# Fitting a nanobody to the helices of a DUF465 protein

The surface this nanobody covers belongs to a DUF465 domain-containing protein from Motiliproteus, and it spans two helical stretches. One is largely polar, with Gln22, Thr25, Arg29 and Asp33 alongside Leu32. The other offers hydrophobic Leu73, Leu76 and Leu81 among Asp74, Lys77 and His80.

Target sequence: MKTKKLLSKIRAFFDSDLRDVQRQTDSLREVLDKLKKKETVLKSRLENEHDPKARKKLEKKISLVHSQRKKGLDLLKSLHLSDSPERE

Starting nanobody: EVQLVESGGGVVQPGGSLRLSCAASGSIDSIFISAWYRQAPGKQRELVALIIFDDYIASADSVKGRFTISRVNAKDTVYLQMNSLRPEDTALYYCYMNVRVRGNDREYWGQGTLVTVSS

Computed backbone of the complex, before any changes:
């Protein structure tokens, strides 16, 4: 939840101003690192979980984290692609 | 310490192909971003293609379907396969990496390799 809100704030800021892509990349790195670590931990727990209900809960959590990672990665891609001057 | 060494640039006719290589020297903990940028005369530098972590790949619309970025499992070498080259692809091509080295985040640029597409 915090991570989704943070990604929204960074995107809104970027959309209102053209900014240094490198600075915004650094801001996203920490968020994306945390999401990647969270996904890895959840996948490891799923490998060791045998209760069908608990497995289903873990799978839902993994799907949510994966979706948030995808949104952050898409935002990062967009920052690098849109780093072009509109006028020279 | 860490250095990026590009190779594979040259002169080619329209419709031709080239493969660019970028090798990182030195010890790297992990790669966050691997990318190729290009800068044509009189233009700003632009992203051509990138890999984020190991599993997210994207490219600029202008090269989609013609250029493919890849990385060898050894994690030290990034490639750009350029097919169906056009005169507007003429540019200096730069390798970029955003990496972690001994717990610190670092950004490296190559010196550039020139690609000229002309008949």
């Amino acid at each position: 939840m915090k991570t989704k809100k943070l990604l929204s704030k960074i995107r809104a800021f970027f959309d209102s101003d053209l900014r240094d892509v490198q600075r915004q990349t650094d801001s996203l790195r920490e968020v994306l690192d945390k999401l990647k670590k969270k996904e890895t931990v959840l996948k490891s727990r799923l490998e060791n979980e045998h209760d069908p209900k608990a497995r289903k809960k873990l799978e839902k959590k993994i799907s949510l984290v994966h979706s948030q990672r995808k949104k952050g990665l898409d935002l990062l891609k967009s920052l690098h692609l849109s780093d072009s001057p509109e006028r020279e | 310490e860490v250095q990026l060494v590009e190779s594979g640039g040259g002169v080619v006719q329209p419709g031709g192909s080239l493969r660019l290589s970028c090798a990182a020297s030195g010890s790297i903990d992990s790669i966050f971003i691997s990318a190729w940028y290009r800068q044509a005369p009189g233009k700003q530098r632009e992203l051509v293609a990138l890999i984020i972590f190991d599993d997210y790949i994207a490219s600029a619309d202008s090269v989609k379907g013609r250029f493919t970025i890849s990385r060898v499992n050894a994690k030290d070498t990034v490639y750009l396969q350029m097919n169906s080259l056009r005169p507007e692809d003429t540019a200096l091509y730069y390798c970029y990496m955003n990496v972690r080295v001994r717990g610190n985040d670092r950004e490296y640029w190559g010196q550039g390799t020139l690609v000229t597409v002309s008949s």

Residues are numbered sequentially along each chain, not by an antibody scheme. All structures and outcomes here are computational predictions, not experimental measurements. Each step mutates the working design, meaning the best so far, and is compared with it.

## The binding loops across both helices

Step 1 is F53L+Y56P+S59M, all in CDR2. The binder's Phe53 rests on target Leu32 and Leu73, Tyr56 lies against Leu73, Asp74 and Lys77 with a hydrogen bond to Asp74, and Ser59 has no steady contact. The variant is predicted to bind far worse and cannot be placed reliably. Removing two rings and constraining the backbone with proline could each contribute.

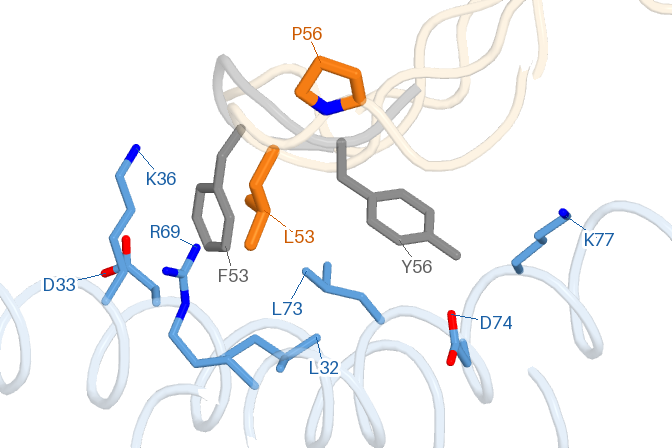
F53L+Y56P near target Leu32, Leu73, Asp74 and Lys77, with old side chains gray, new ones orange and target residues blue. Dashes in these pictures mark polar contacts in a single prediction; the text goes by what most predictions agree on, which may be fewer bonds.

Step 2, D105Y, replaces a CDR3 aspartate that forms a salt bridge with target Arg29. Predicted binding is about the same, and the starting design stays. Tyr105 leans on Arg29 and hydrogen-bonds to target Glu30. Elsewhere, the binder's Asp54 and Asp55 gain salt bridges to Lys36, while its Arg100 loses one to Asp33 and some packing disappears. The gains and losses may simply cancel.

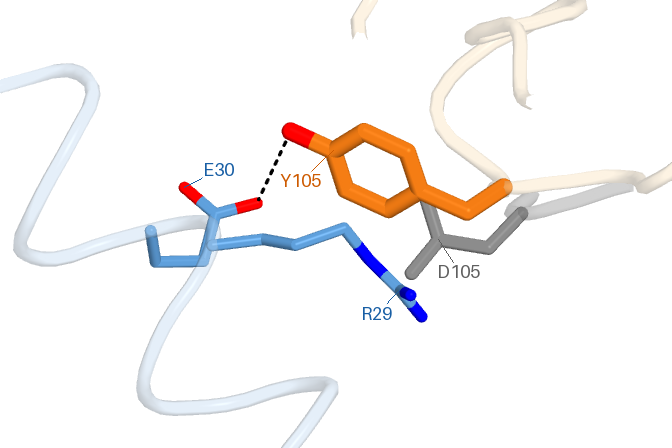
D105Y beside target Arg29 and Glu30, with the old binder laid onto the new pose.

Step 3 combines I33T+L50F+Y56D. Ile33 in CDR1 touches target Leu76 and His80, Leu50 in CDR2 also meets His80, and Tyr56 bonds to Asp74. The result is far inferior by the score, with no dependable pose. An aspartate near target Asp74 could be repelled, though the two mutations around His80 may matter as much.

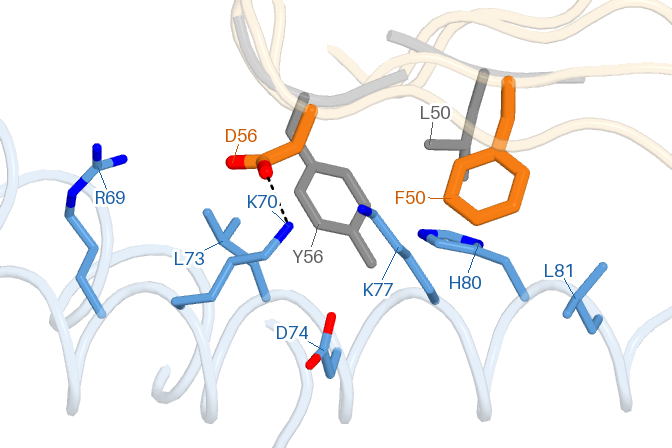
Y56D+L50F near target Leu73, Asp74, Lys77 and His80.

In step 4, F53S removes the CDR2 ring that sits on target Leu32 and Leu73. This variant is predicted to bind better and becomes the working design. Ser53 hydrogen-bonds to target Arg69 and makes a backbone hydrogen bond with Lys36, although the binder's Phe32 leaves Leu32 and its Arg100 loses the bridge to Asp33. With two basic target residues in reach, this spot probably suits a polar side chain more than a hydrophobic ring.

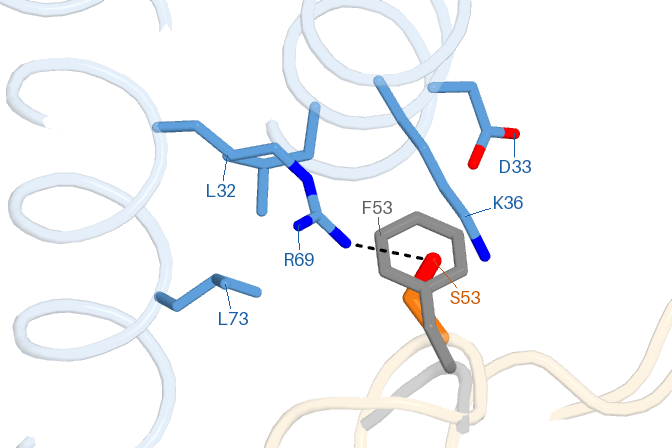
F53S among target Leu32, Lys36, Arg69 and Leu73.

## CDR2 and the patch around target Leu73

Step 5 tries I52F+E107D. Ile52 in CDR2 nestles against target Leu73 and Leu76, and Glu107 in CDR3 touches Gln22. Predicted binding is far worse, and no clear binding mode emerges. The ring may be too bulky for the space by the leucines, but its effect cannot be separated from that of shortening Glu107.

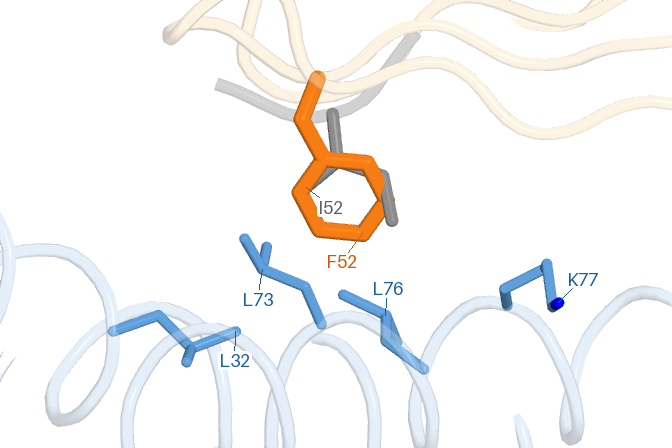
I52F near target Leu73 and Leu76, with the variant laid onto the earlier design's pose.

Step 6 makes three CDR2 mutations, L50N+Y56W+A58E. Beforehand, Leu50 contacts target His80, Tyr56 covers Leu73, Asp74 and Lys77, and Ala58 touches Lys77. The variant is inferior by the score. Its pose shifts: Asn50 hydrogen-bonds to Lys77 and touches Leu81, while Trp56 reaches His66, Arg69, Lys70 and Leu73. Glu58 forms a salt bridge with Lys77 but sits close to the like-charged Asp74. The new contacts apparently do not repay that repulsion and the lost hydrogen bonds, including the one from framework Tyr37 to target His80.

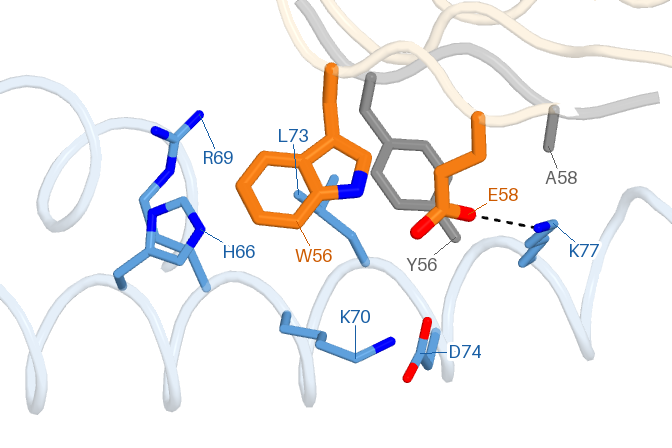
Y56W+A58E beside target His66, Arg69, Lys70, Leu73, Asp74 and Lys77.

Step 7 is Y56I alone, replacing the ring that lies on target Leu73 and Lys77 and bonds to Asp74. It is predicted to bind far worse, and its position on the target is uncertain. Hydrophobicity alone seems insufficient here, since branched isoleucine offers neither a flat face nor a hydroxyl.

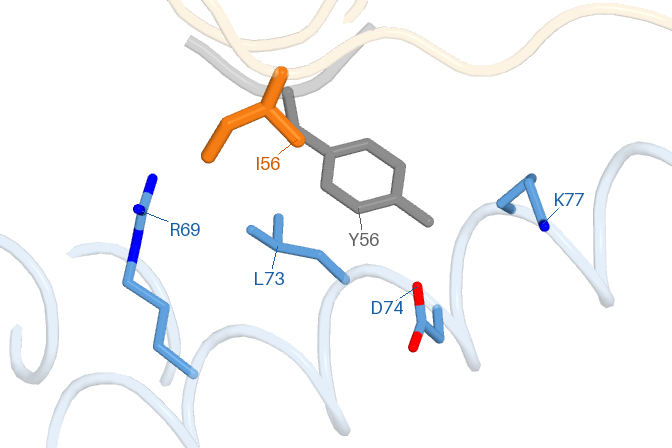
Y56I near target Leu73, Asp74 and Lys77, with the variant overlaid on the earlier pose.

## Around target Arg29, Lys36 and Arg69

Step 8, Y96F+R100T, alters CDR3. Tyr96 rests against target His80, and Arg100 lies along target Arg29 despite their shared positive charge. By the score the pair is far inferior, and it yields no trustworthy pose. Removing a like-charge pairing is not enough here; the arginine's packing or the tyrosine's hydroxyl may be worth more.

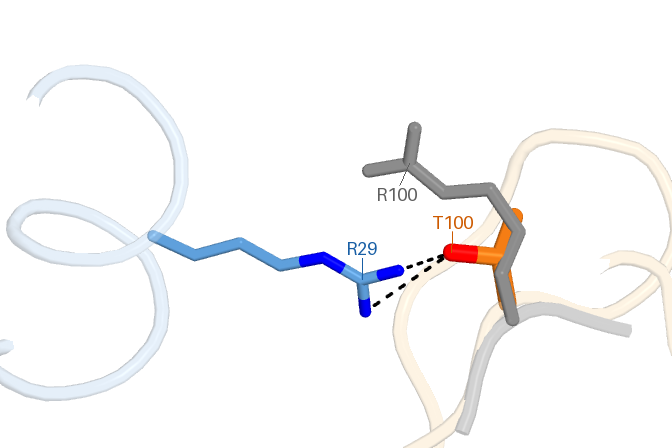
R100T next to target Arg29.

Step 9, S30Q, lengthens a CDR1 residue that hydrogen-bonds to target Arg29. The variant is about level by the score and is not kept. Gln30 makes the same kind of bond, so one neutral polar partner seems as good as the other.

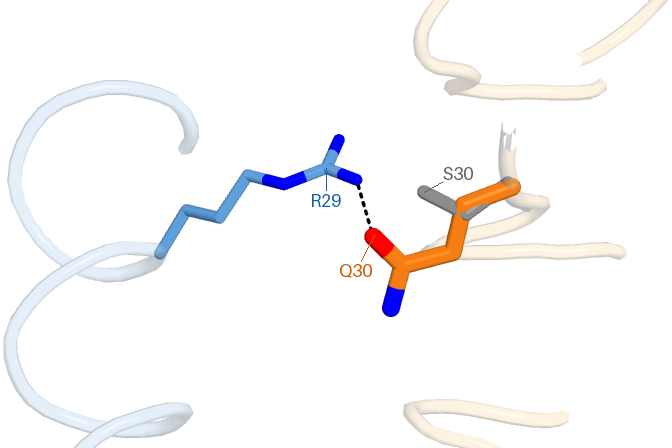
S30Q next to target Arg29.

Step 10 is S30D+F32Y, both in CDR1. Ser30 has its hydrogen bond to target Arg29, and Phe32 sits against Thr25, Arg29 and Leu76. The combination is superior by the score and is carried forward. Asp30 now forms a salt bridge with Arg29, while Tyr32 keeps Arg29 and Leu76 but leaves Thr25. The binder's Leu47 and Leu50 lose touch with His80, and its Tyr37 switches to that histidine's backbone. The new charge pair is a plausible source of the gain, though neither mutation is tested alone.

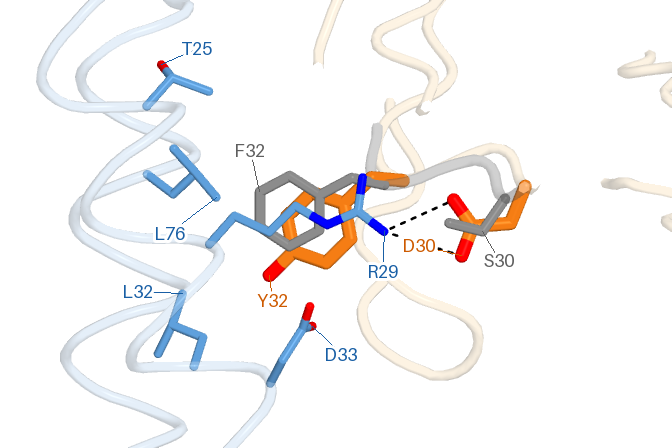
S30D+F32Y near target Thr25, Arg29 and Leu76.

Step 11 brings Y32F+S53E+D54E. Tyr32 touches target Arg29 and Leu76, while Ser53 and Asp54 engage target Lys36 through a hydrogen bond and a salt bridge, respectively. The variant is predicted to bind better and takes over as the working design. Phe32 regains Thr25, and the earlier contacts around His80 return. Glu53 forms a salt bridge with Arg69, though it lies near acidic Asp33; the binder's Asp55 loses its own bridge to Arg69, and Glu54 has no steady partner. Restored packing, the new salt bridge or both could account for the improvement.

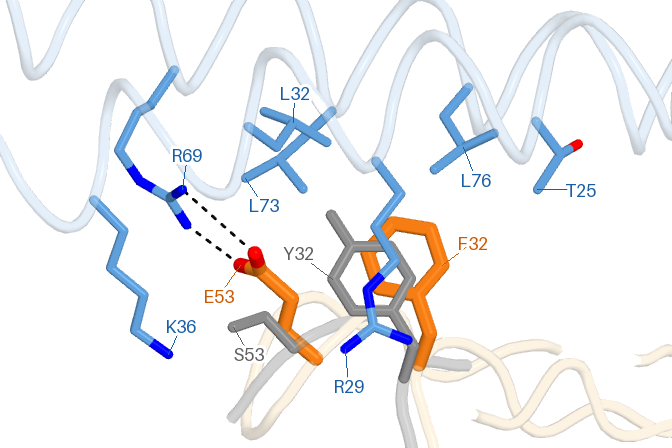
Y32F+S53E among target Thr25, Arg29, Lys36, Arg69 and Leu76.

## CDR1 and the stretch from target Thr25 to His80

Step 12 is D30Y+F32I+N98G. Asp30 pairs with target Arg29, Phe32 contacts Thr25, Arg29 and Leu76, and Asn98 in CDR3 hydrogen-bonds to Asp26. Binding is predicted to be far worse, with no reliable placement. A charge, a packed ring and a hydrogen-bonding amide are all replaced at once, so no single mutation can be blamed.

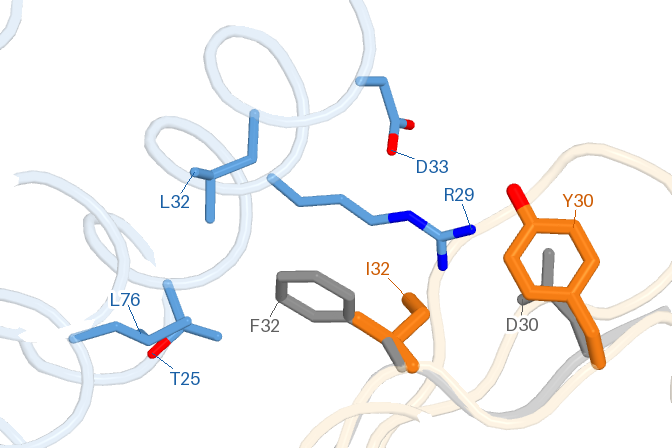
D30Y+F32I near target Thr25, Arg29 and Leu76, with the variant overlaid on the earlier pose.

Step 13 tests I33L+R100M. Ile33 touches target Leu76 and His80, while Arg100 lies along Arg29 and, in this working design, again forms a salt bridge with Asp33. The variant is far inferior by the score, and its pose is unresolved. Methionine cannot make that bridge, and leucine's different branching may also fit poorly.

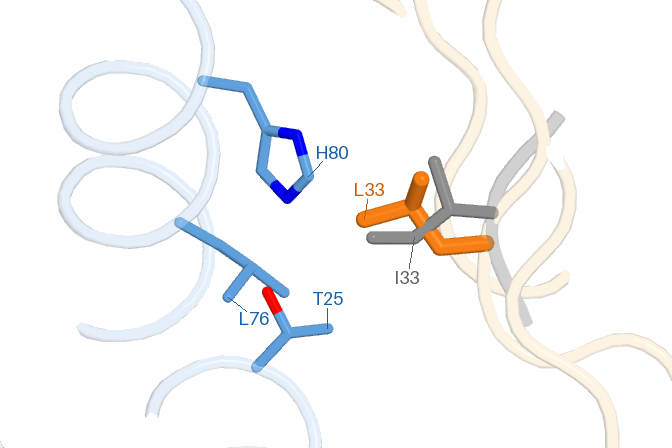
I33L beside target Thr25, Leu76 and His80.

In step 14, F32D puts a carboxylate in place of the ring against target Thr25, Arg29 and Leu76. It is predicted to bind far worse, and no convincing complex forms. Although Arg29 might attract an acid, this position probably needs a broad nonpolar surface, and burying a charge beside Leu76 would be costly.

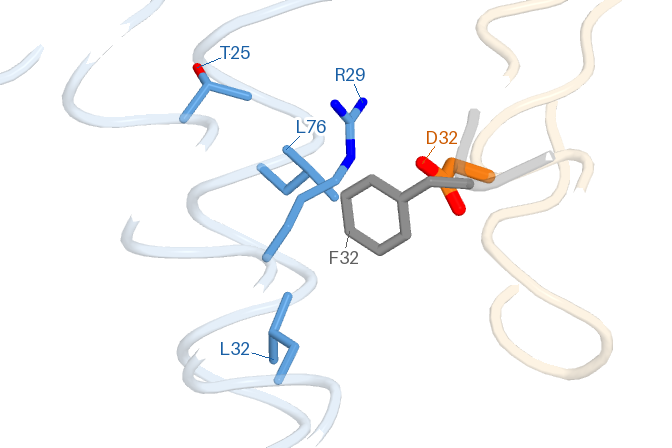
F32D among target Thr25, Arg29, Leu32 and Leu76.

Step 15 combines F32Y+I33T+D105S. Phe32 contacts target Thr25, Arg29 and Leu76, Ile33 meets Leu76 and His80, and Asp105 pairs with Arg29 while lying near acidic Asp26. The outcome is inferior by the score. Tyr32 keeps only Arg29, Thr33 just grazes His80, and Ser105 hardly reaches Asp26 and Arg29. The binder's Asp30 and Arg100 also lose their hold on Arg29. A few added CDR2 contacts seem unable to offset the loosening around Arg29 and Leu76.

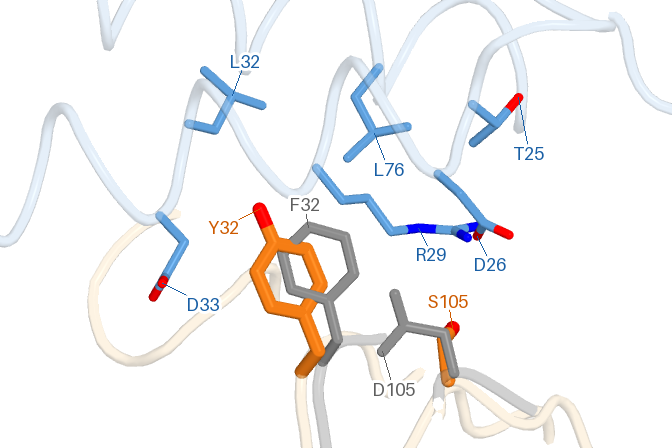
F32Y+D105S near target Thr25, Asp26, Arg29 and Leu76.

## Along target Leu73, Leu76 and Lys77

Step 16, Y56G, deletes the side chain that lies on target Leu73 and Lys77 and hydrogen-bonds to Asp74. Predicted binding is far worse. Gly56 only brushes Lys77, and a salt bridge gained between the binder's Asp55 and Arg69 does not compensate. Together with Y56I, this suggests that the tyrosine's ring, its hydroxyl or both are important.

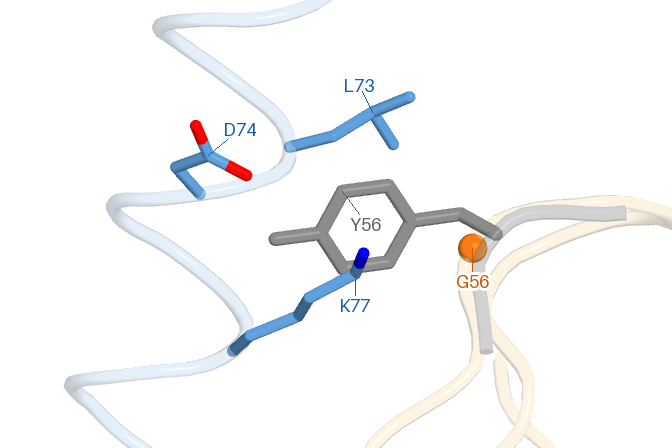
Y56G beside target Leu73, Asp74 and Lys77.

Step 17, Y56M+D105K, changes the same tyrosine on target Leu73, Asp74 and Lys77, along with the aspartate paired with Arg29. The variant is far inferior by the score and has no well-defined pose. Methionine lacks the hydroxyl for Asp74, and lysine would bring a positive charge toward Arg29, so either could be responsible.

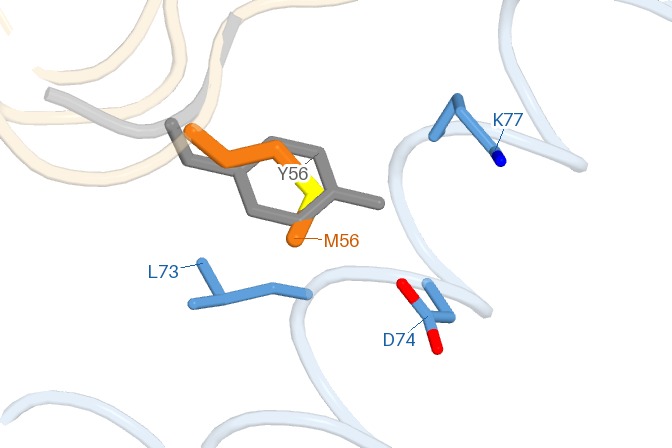
Y56M near target Leu73, Asp74 and Lys77, with the variant overlaid on the earlier pose.

Step 18 is I33F+I52W. The two isoleucines share target Leu76, with Ile33 also touching His80 and Ile52 touching Leu73. The result is predicted to bind far worse. The nanobody shifts, placing Phe33 on target Lys71 and Trp52 against Leu28, Val31, Leu35 and Gln68, with a hydrogen bond to the Gln68 backbone. Its Asp30 loses Arg29, and its Phe32 leaves Thr25 and Leu76. The larger rings probably do not fit the original site together.

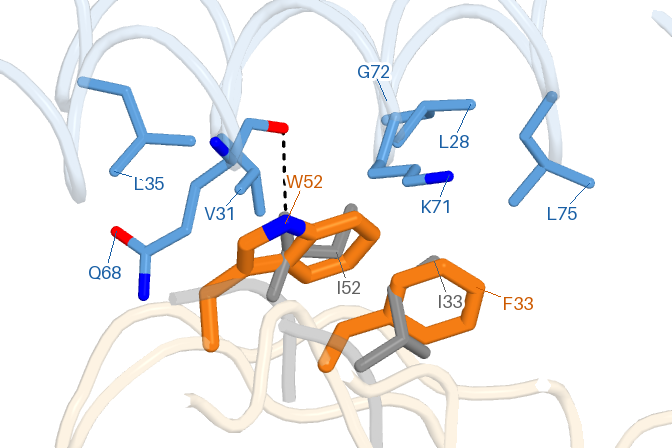
I33F+I52W near target Leu28, Val31, Leu35, Gln68 and Lys71, with the old binder laid onto the new pose.

## The whole interface

The best design overall comes from step 11. It differs from the start by S30D+F53E+D54E and is predicted to bind far better, with moderate confidence in the modelled interface.

Final nanobody: EVQLVESGGGVVQPGGSLRLSCAASGSIDDIFISAWYRQAPGKQRELVALIIEEDYIASADSVKGRFTISRVNAKDTVYLQMNSLRPEDTALYYCYMNVRVRGNDREYWGQGTLVTVSS

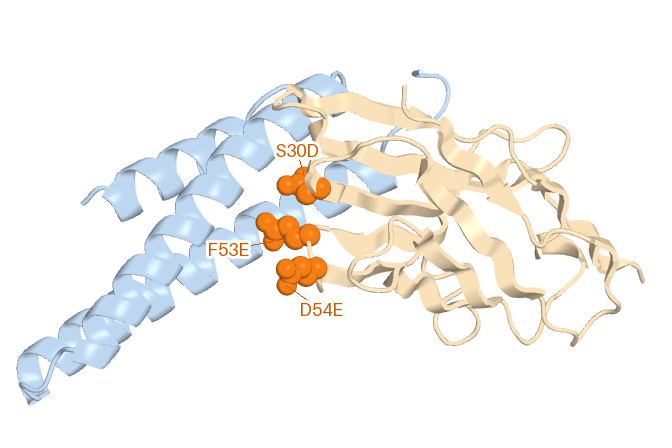
The final complex, with the target pale blue, the binder pale orange and side chains that differ from the start as orange spheres.

The predictions favor a closely fitted hydrophobic center. The binder's Phe32, Ile33 and Ile52 gather around target Leu76, while Tyr56 covers Leu73 and Lys77 and bonds to Asp74. Target His80 is held by Ile33, Leu50, Tyr96 and the framework's Tyr37 and Leu47. Single mutations support keeping the aromatic residues at binder positions 32 and 56; the case for medium-sized aliphatic side chains at 33, 50 and 52 rests on combined mutations.

Around that center, the predictions favor polar or acidic partners for the target's basic residues: Asp30 for Arg29, and serine or glutamate at binder position 53 for Arg69. Binder position 105 accepts aspartate or tyrosine. They argue against putting an acid at position 32, replacing Tyr56, crowding the center with larger rings, or trading its packing for polar contacts.